# Substitutions in a nanobody against the co-chaperonin GroES

## The GroES surface

The binder covered a patch of bacterial GroES, the small ring-shaped partner of the chaperonin GroEL, where loops met the edge of a few strands. Much of the patch was greasy, with several glycines that left it shallow in places, and a few charged and polar side chains stood around it.

Target, GroES: MIEKIVPLSDRVLLKPIEADKITASGIILPDSVNKERPSLYEVVAVGPGKIDKNGNFVAIELQKGDRVISGQYSGDDVKVDDMTYKIVAYEYILAKISQ

The starting binder was a nanobody of 113 residues, numbered here sequentially along the chain.

Starting binder: QVQLQESGGGLVQPGGSLRLSCAASGTSFFPSLLGWYRQAPGKERELVASIDGLNEIYYAESVEGRFTISRDNVKNTLYLQMNSLKPEDTAMYYCRDFRHKSWGQGTQVTVSS

Co-folded model of the target and the binder:
């Protein structure tokens, strides 16, 4: 089912990365003193991009399998096949983890 | 893989109207970012109008108020209603599906008296 989900416009479909896999990879996310904190996600699907107000095509520079950081409360959760995913607009993706 | 076929072009007098269609085959192209481009002789291909899966629409300034983009998700077809046509609208018009990175072969629109 998840493989049939196509994000619209500049949306990106994300899967949370489990905390033990985060520590094993050597990635340490900072804690925040406010109620929002970034979380690590894996990109599952990427939308086709958008046309901005000036008529320019804005491609999404992410692909399936990329690891990204996004806010814990950014976007919307979606349950598919007993798994919880997140759909967010590209602007809410804070960073890509380089390899 | 999607194949795109434009139709509805032709010769029309200034002030006239045409409705272009772009039918998709092969696989469904929706919901995608879709666009109409045009290329006049000696000019680069330019974006005329686009519509995305959120129904956000863009029009080039030169056609705003005269052209209307729409799509029919059941028929897998993209449309461009062109009203108040001017000689400068003369061009080959192309359909683009950004998700599948596909172009149609084009349909000629000629506006002359």
């Amino acid at each position: 089912m998840i493989e049939k989900i196509v994000p619209l416009s500049d949306r990106v479909l994300l899967k949370p990365i489990e905390a033990d896999k985060i520590t094993a990879s050597g990635i340490i996310l900072p804690d925040s003193v406010n109620k929002e904190r970034p979380s690590l996600y894996e990109v599952v699907a990427v939308g086709p991009g958008k046309i901005d107000k000036n008529g320019n095509f804005v491609a999404i520079e992410l692909q399936k399998g990329d690891r990204v950081i996004s806010g814990q409360y950014s976007g919307d959760d979606v349950k598919v096949d007993d798994m919880t995913y997140k759909i967010v607009a590209y602007e809410y993706i804070l960073a890509k983890i380089s390899q | 893989q999607v194949q795109l076929q434009e139709s509805g072009g032709g010769l029309v007098q200034p002030g006239g109207s045409l409705r272009l269609s772009c039918a998709a085959s092969g696989t469904s192209f929706f919901p995608s970012l879709l666009g109409w481009y045009r290329q006049a002789p000696g000019k680069e291909r330019e974006l005329v109008a686009s519509i995305d899966g959120l129904n956000e629409i863009y029009y080039a300034e030169s056609v705003e108020g005269r052209f209307t983009i729409s799509r029919d998700n059941v028929k897998n077809t993209l449309y461009l209603q062109m009203n108040s046509l001017k000689p400068e609208d003369t061009a080959m018009y192309y359909c683009r599906d950004f998700r599948h990175k596909s172009w149609g072969q084009g349909t000629q629109v000629t506006v002359s008296s």

On the target, the loop residues V6, P7, L8 and S9 formed one side of the patch. The stretch from V46 to G55, together with F57, formed the other, and R11 lay on a neighboring strand. In the starting model, binder residues L33 (CDR1), Y58 (CDR2) and F98 (CDR3) all rested on the target's I51. Binder L54 lay against L8 and S9, P31 touched L8, and D52 hydrogen-bonded to S9. The framework residue L47 reached I51 and G55, while R99 sat against V6.

Structures and binding effects alike were inferred by computation; none was observed in an experiment.

## CDR2 tip and CDR3

The first candidate combined L54F, at the tip of CDR2, with F98I in CDR3. It was superior to the starting design by the score and became the template. L54 had rested on the target's L8 and S9; F54 kept both and added R11. At position 98, isoleucine held the same two partners as phenylalanine, I51 and F57, while R99 lost its contact with V6. The broader aromatic ring at position 54 may have helped by covering more of the loop, but the two substitutions were made together and their effects could not be separated.

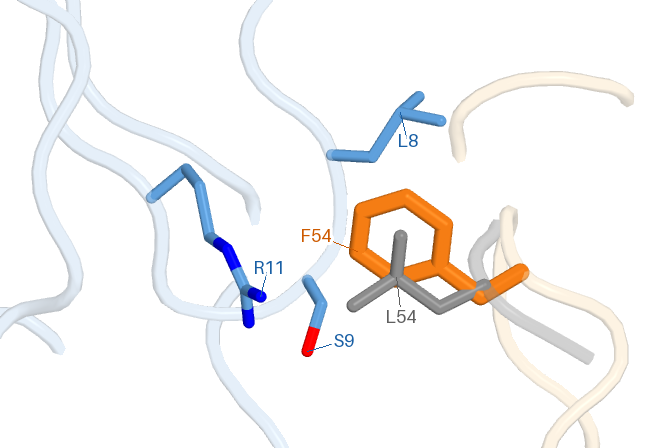
Close-up of L54F, with the old side chain in gray, the new one in orange and target residues L8, S9 and R11 in blue. In every panel, a dashed line is a polar contact in that particular model; only those that persist from model to model count as bonds in the text.

## CDR1 and the middle of CDR2

The next candidate carried P31Y + G53F, one substitution in CDR1 and one in CDR2. Predicted binding was sharply reduced, and the template was kept. In that template P31 rested on the target's V6, and G53 came only marginally near L8. With both large aromatic residues in place, the model gave no reliable placement of the binder, so no new contacts could be read. Crowding near the V6–L8 loop is a plausible cause, though the pair does not show which residue was responsible.

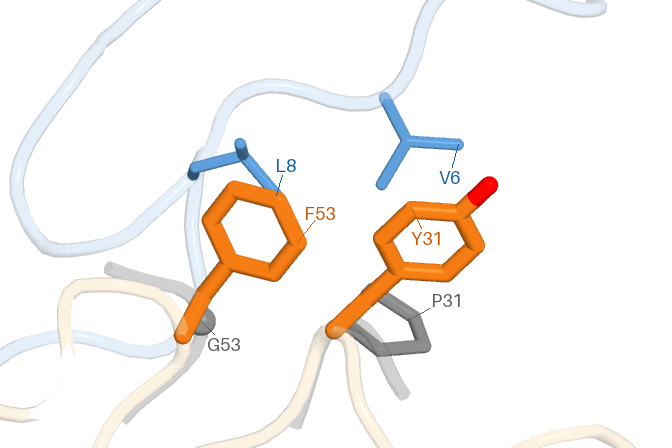
Close-up of P31Y + G53F beside target residues V6 and L8.

Y58T followed, at the end of CDR2 where the chain faces the target's strands. This candidate was far inferior by the score, and the template did not change. Y58 had lain across I51, N54 and G55 of the target. With threonine there, the pose could no longer be trusted. Threonine is small and polar, so it probably offered little greasy surface to I51 in place of the tyrosine ring.

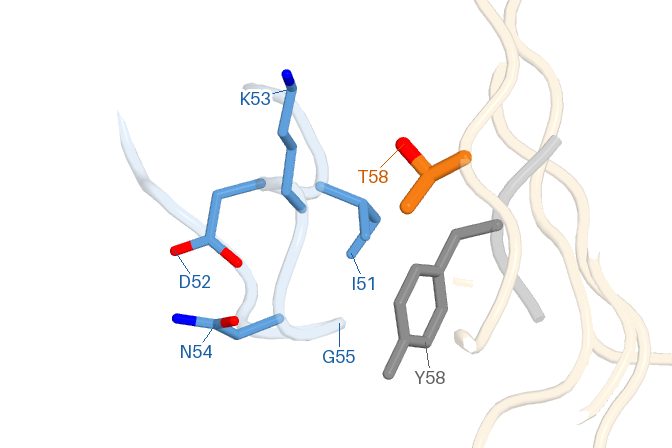
Close-up of Y58T with target residues I51, D52, K53, N54 and G55.

The following candidate tested L33F, in CDR1. Its predicted affinity fell steeply, and the template remained in place. L33 was among the most connected residues of the binder, touching P48, K50, I51 and F57 on the target. The model did not settle on a dependable arrangement for F33. Phenylalanine is also greasy, so size is the likelier difficulty: the bulkier ring may not have fitted the space that leucine filled.

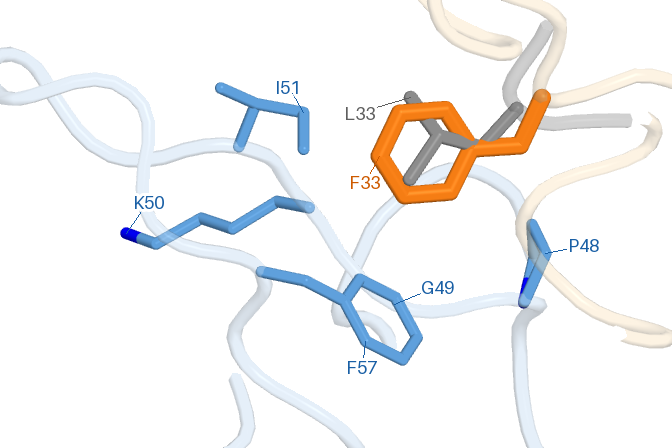
Close-up of L33F, the variant laid onto the earlier design's pose, with target residues P48, G49, K50, I51 and F57.

P31T was then tried alone in CDR1. It was predicted to boost binding, and the candidate became the new template. P31 had touched only V6 of the target, whereas T31 touched both V6 and L8. Proline's ring stiffens the backbone, and its removal may have let this part of the loop settle more comfortably.

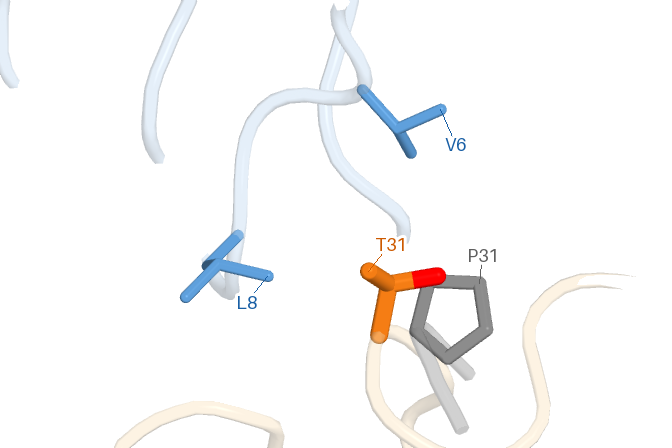
Close-up of P31T with target residues V6 and L8.

## The CDR2 edge beside the strands

Position 58 was revisited with Y58I. The candidate was inferior by the score, though less severely than Y58T had been, and the template stood. Y58 had spanned the target's I51, N54 and G55; I58 kept only I51. Isoleucine is greasy but has no aromatic ring, and the contact area narrowed accordingly. Whether that narrowing caused the decline cannot be settled from the contacts alone.

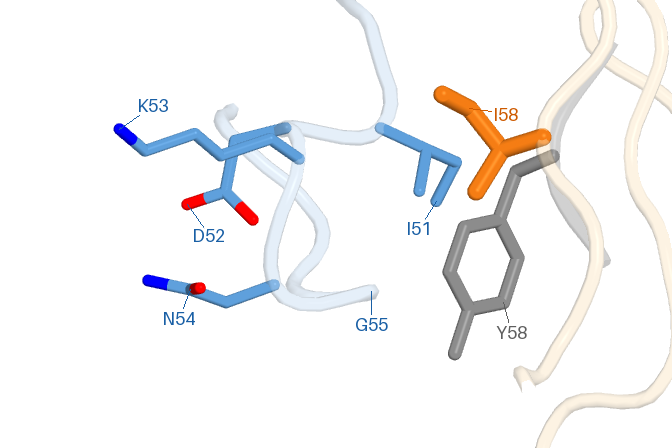
Close-up of Y58I with target residues I51, D52, K53, N54 and G55.

Another candidate paired G53A with Y58L, both in CDR2. Predicted binding was again greatly diminished, and the template was retained. G53 had only grazed the target's L8, while Y58 had covered I51, N54 and G55. Neither A53 nor L58 could be placed with confidence. Leucine lacks the tyrosine's ring and hydroxyl, which may have mattered, but the added methyl group at position 53 could equally have contributed.

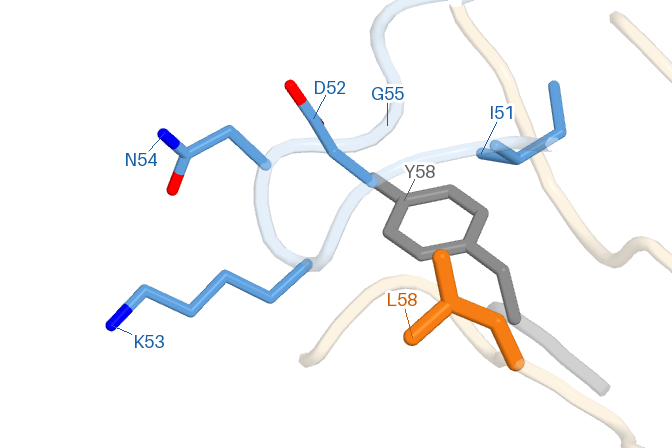
Close-up of Y58L with target residues I51, D52, K53, N54 and G55.

## CDR1 and CDR3 around the V6–L8 loop

The next candidate joined T31P in CDR1 to H100T in CDR3. Predicted affinity fell, and the template was left unchanged. The contacts offered no explanation: P31 touched V6 and L8 of the target just as T31 had, and position 100 had no steady partner before or after. The decline was consistent with the earlier gain from P31T, and proline's stiffness could again be involved, but H100T was not tested separately.

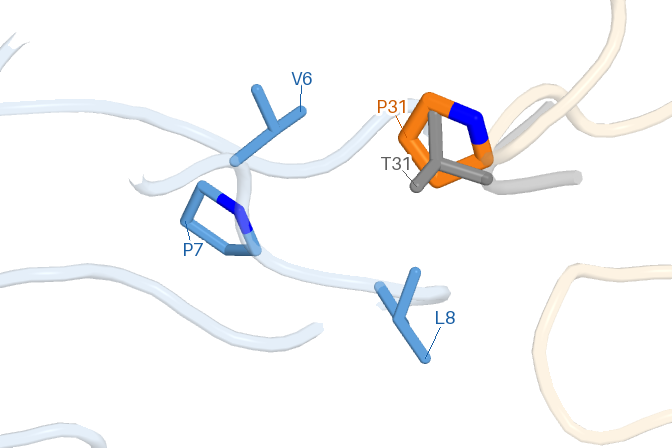
Close-up of T31P with target residues V6, P7 and L8.

I98F, in CDR3, restored the phenylalanine of the starting design at that position. Predicted binding was improved, and this candidate became the template. I98 and F98 both rested on the target's I51 and F57. Nearby, the side chain of R99 exchanged a hydrogen bond to the backbone of G47 for one to the backbone of P7. The aromatic ring probably suited F57 better than isoleucine did. The result also suggested that F98I had not been the source of the first candidate's gain.

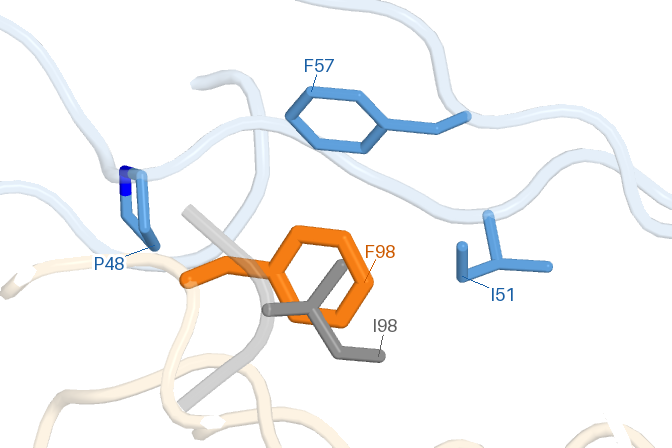
Close-up of I98F with target residues P48, I51 and F57.

## The CDR2 acid and its neighbors

D52E + Y58F came next, both in CDR2. By the score this candidate was far inferior, and the template was kept. E52 actually made more of its surroundings than D52, which had only brushed S9: it packed against L8 and S9 of the target and hydrogen-bonded to S9. F58 kept all three of tyrosine's partners, I51, N54 and G55. However, F54 lost its contacts with S9 and R11. Glutamate is longer than aspartate and may have disturbed that neighbor, although the loss of tyrosine's hydroxyl could also have played a part.

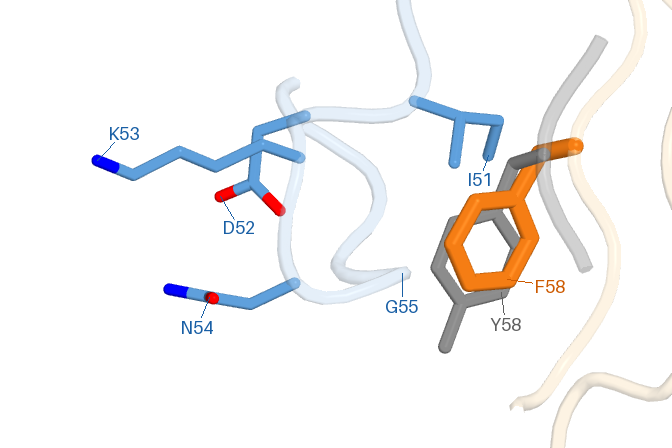
Close-up of Y58F with target residues I51, D52, K53, N54 and G55.

A triple candidate carried S28E + F30W in CDR1 and N55D in CDR2. It was superior by the score and replaced the template. Before the change, none of the three positions had a steady partner on the target. Afterward W30 packed against L8, E28 came marginally close to V6, and D55 still had no partner. Tryptophan's large aromatic surface may have helped by covering L8, but the three substitutions arrived together and their shares remain unknown.

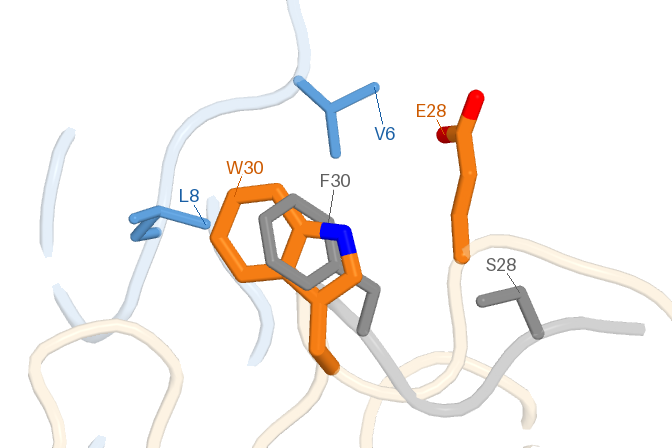
Close-up of F30W + S28E with target residues V6 and L8.

G53N was then tested alone in CDR2. Predicted binding was strongly reduced, and the template did not change. On contacts, the candidate looked richer: N53 packed against the target's L8 and hydrogen-bonded to the backbone of S9, where G53 had merely grazed L8. F98 gained I51, and R99 gained G47 and a hydrogen bond to the backbone of V46. These additions do not explain the drop. Glycine is the smallest and most flexible residue, so a cost to the loop itself is one possibility.

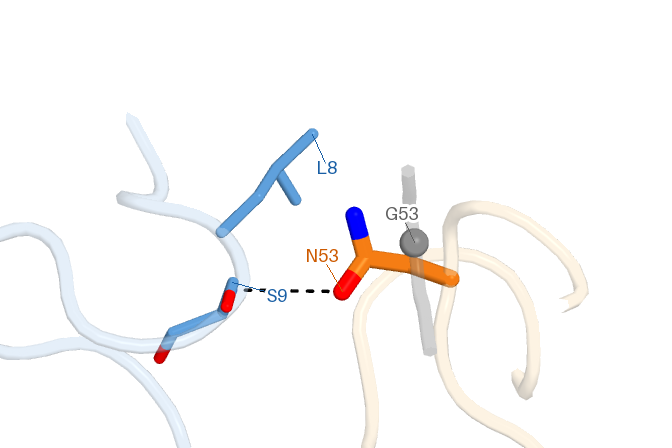
Close-up of G53N with target residues L8 and S9.

Valine was next at position 58, as Y58V. Predicted binding was essentially unchanged, and the template was kept. V58 rested only on the target's I51, giving up the N54 and G55 contacts of Y58. Binder S50 gained a contact with I51, while L47 lost its own. Valine resembles threonine in shape but is greasy, which may be why it was better tolerated beside I51. Why it also fared better than isoleucine is not evident from the contacts.

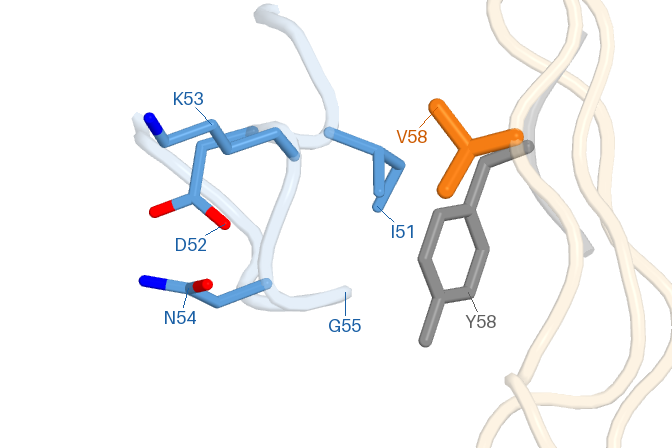
Close-up of Y58V with target residues I51, D52, K53, N54 and G55.

## CDR1 and CDR3 over the strand face

S32V in CDR1 and F98W in CDR3 made up the following candidate. It was predicted to diminish binding, and the template remained. V32 came no closer to the target's P48 than S32 had, which was only marginally. F98 had packed against F57 in this template, while W98 reached both F57 and I51, and Y58 picked up K53. The added contacts therefore did not account for the decline, and the pair left open which substitution was at fault.

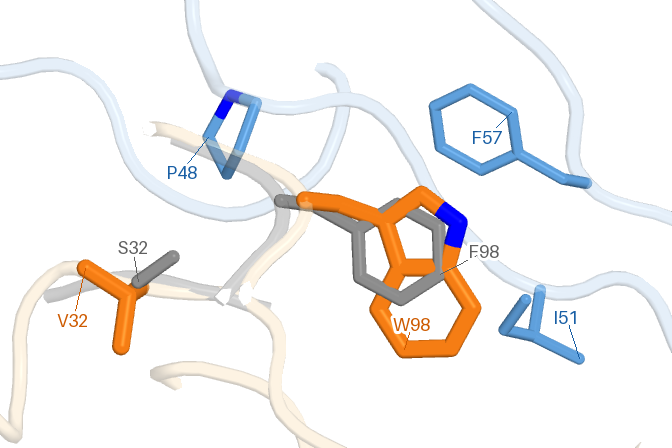
Close-up of F98W + S32V with target residues P48, I51 and F57.

Y58I returned in combination with R99L in CDR3. Predicted affinity fell, and the template was not replaced. As before, I58 retained only I51 of the three target residues that Y58 had touched. R99 had hydrogen-bonded to the backbone of P7 and packed against P48; L99 kept P48 and gained V6, but a leucine side chain cannot form hydrogen bonds. Contacts from W30 to L8 and from L47 to I51 were lost as well. The missing polar contact may have contributed, though Y58I alone had already lowered the prediction.

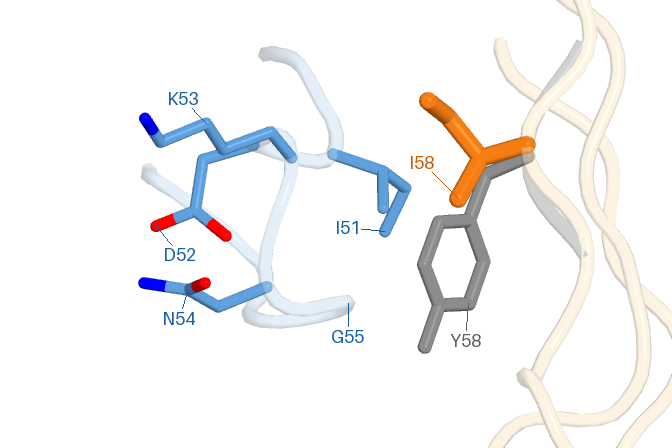
Close-up of Y58I with target residues I51, D52, K53, N54 and G55.

S32V was also examined alone. It was far inferior by the score, and the template was retained. This result showed that the valine was damaging without any change at position 98. Serine and valine both made only marginal contact with the target's P48, while T31 lost L8 and F98 gained I51. Replacing a polar side chain with a greasy one may have unsettled CDR1, but such small shifts in contact hardly explain so large a drop.

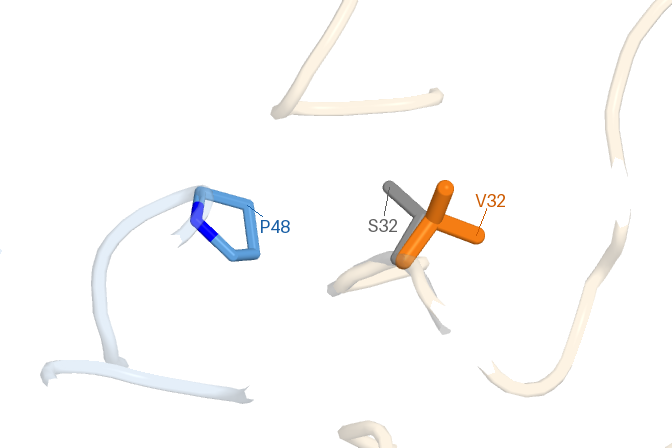
Close-up of S32V with target residue P48.

## The assembled interface

The best design overall was the candidate that introduced S28E + F30W + N55D, which also carried P31T and L54F from earlier templates and phenylalanine at position 98. Its predicted binding was far better than that of the starting design, and its modelled interface was confident.

Final binder: QVQLQESGGGLVQPGGSLRLSCAASGTEFWTSLLGWYRQAPGKERELVASIDGFDEIYYAESVEGRFTISRDNVKNTLYLQMNSLKPEDTAMYYCRDFRHKSWGQGTQVTVSS

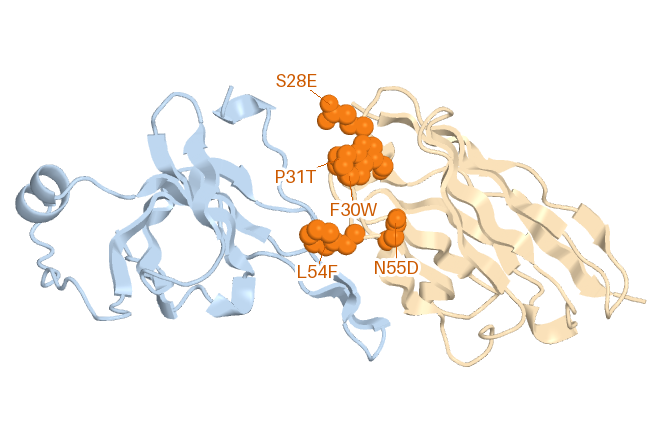
The whole final complex, with the target in pale blue, the binder in pale orange and the side chains that differ from the start as orange spheres.

## What this surface wants from a binder

The predictions favor a greasy center anchored on the target's I51 and F57. Leucine at binder position 33 served this best, and the larger phenylalanine was strongly disfavored. Position 98 favored phenylalanine over isoleucine; tryptophan was tried only alongside the harmful S32V and remains unresolved. At position 58, tyrosine covered I51, N54 and G55. Valine matched it by prediction, isoleucine was worse and threonine much worse, while leucine and phenylalanine failed only in combinations. L47 supported the same area but was never varied.

Around the target's L8, the predictions favor aromatic cover from F54 and W30, although both arrived with other substitutions. Threonine was preferred to proline at position 31. Arginine at position 99 is worth keeping for its hydrogen bond to the backbone of P7, and aspartate at position 52 for its hydrogen bond to S9, but their replacements were tested only in pairs.

Two positions with little contact of their own still called for restraint. Glycine at position 53 is best left alone: asparagine was strongly unfavorable by itself, and alanine and phenylalanine appeared in failed pairs. Serine at position 32 should not give way to valine. Both cases carry the same caution, that added contacts did not guarantee better predicted binding, and that a loop's own needs may matter as much as what it touches.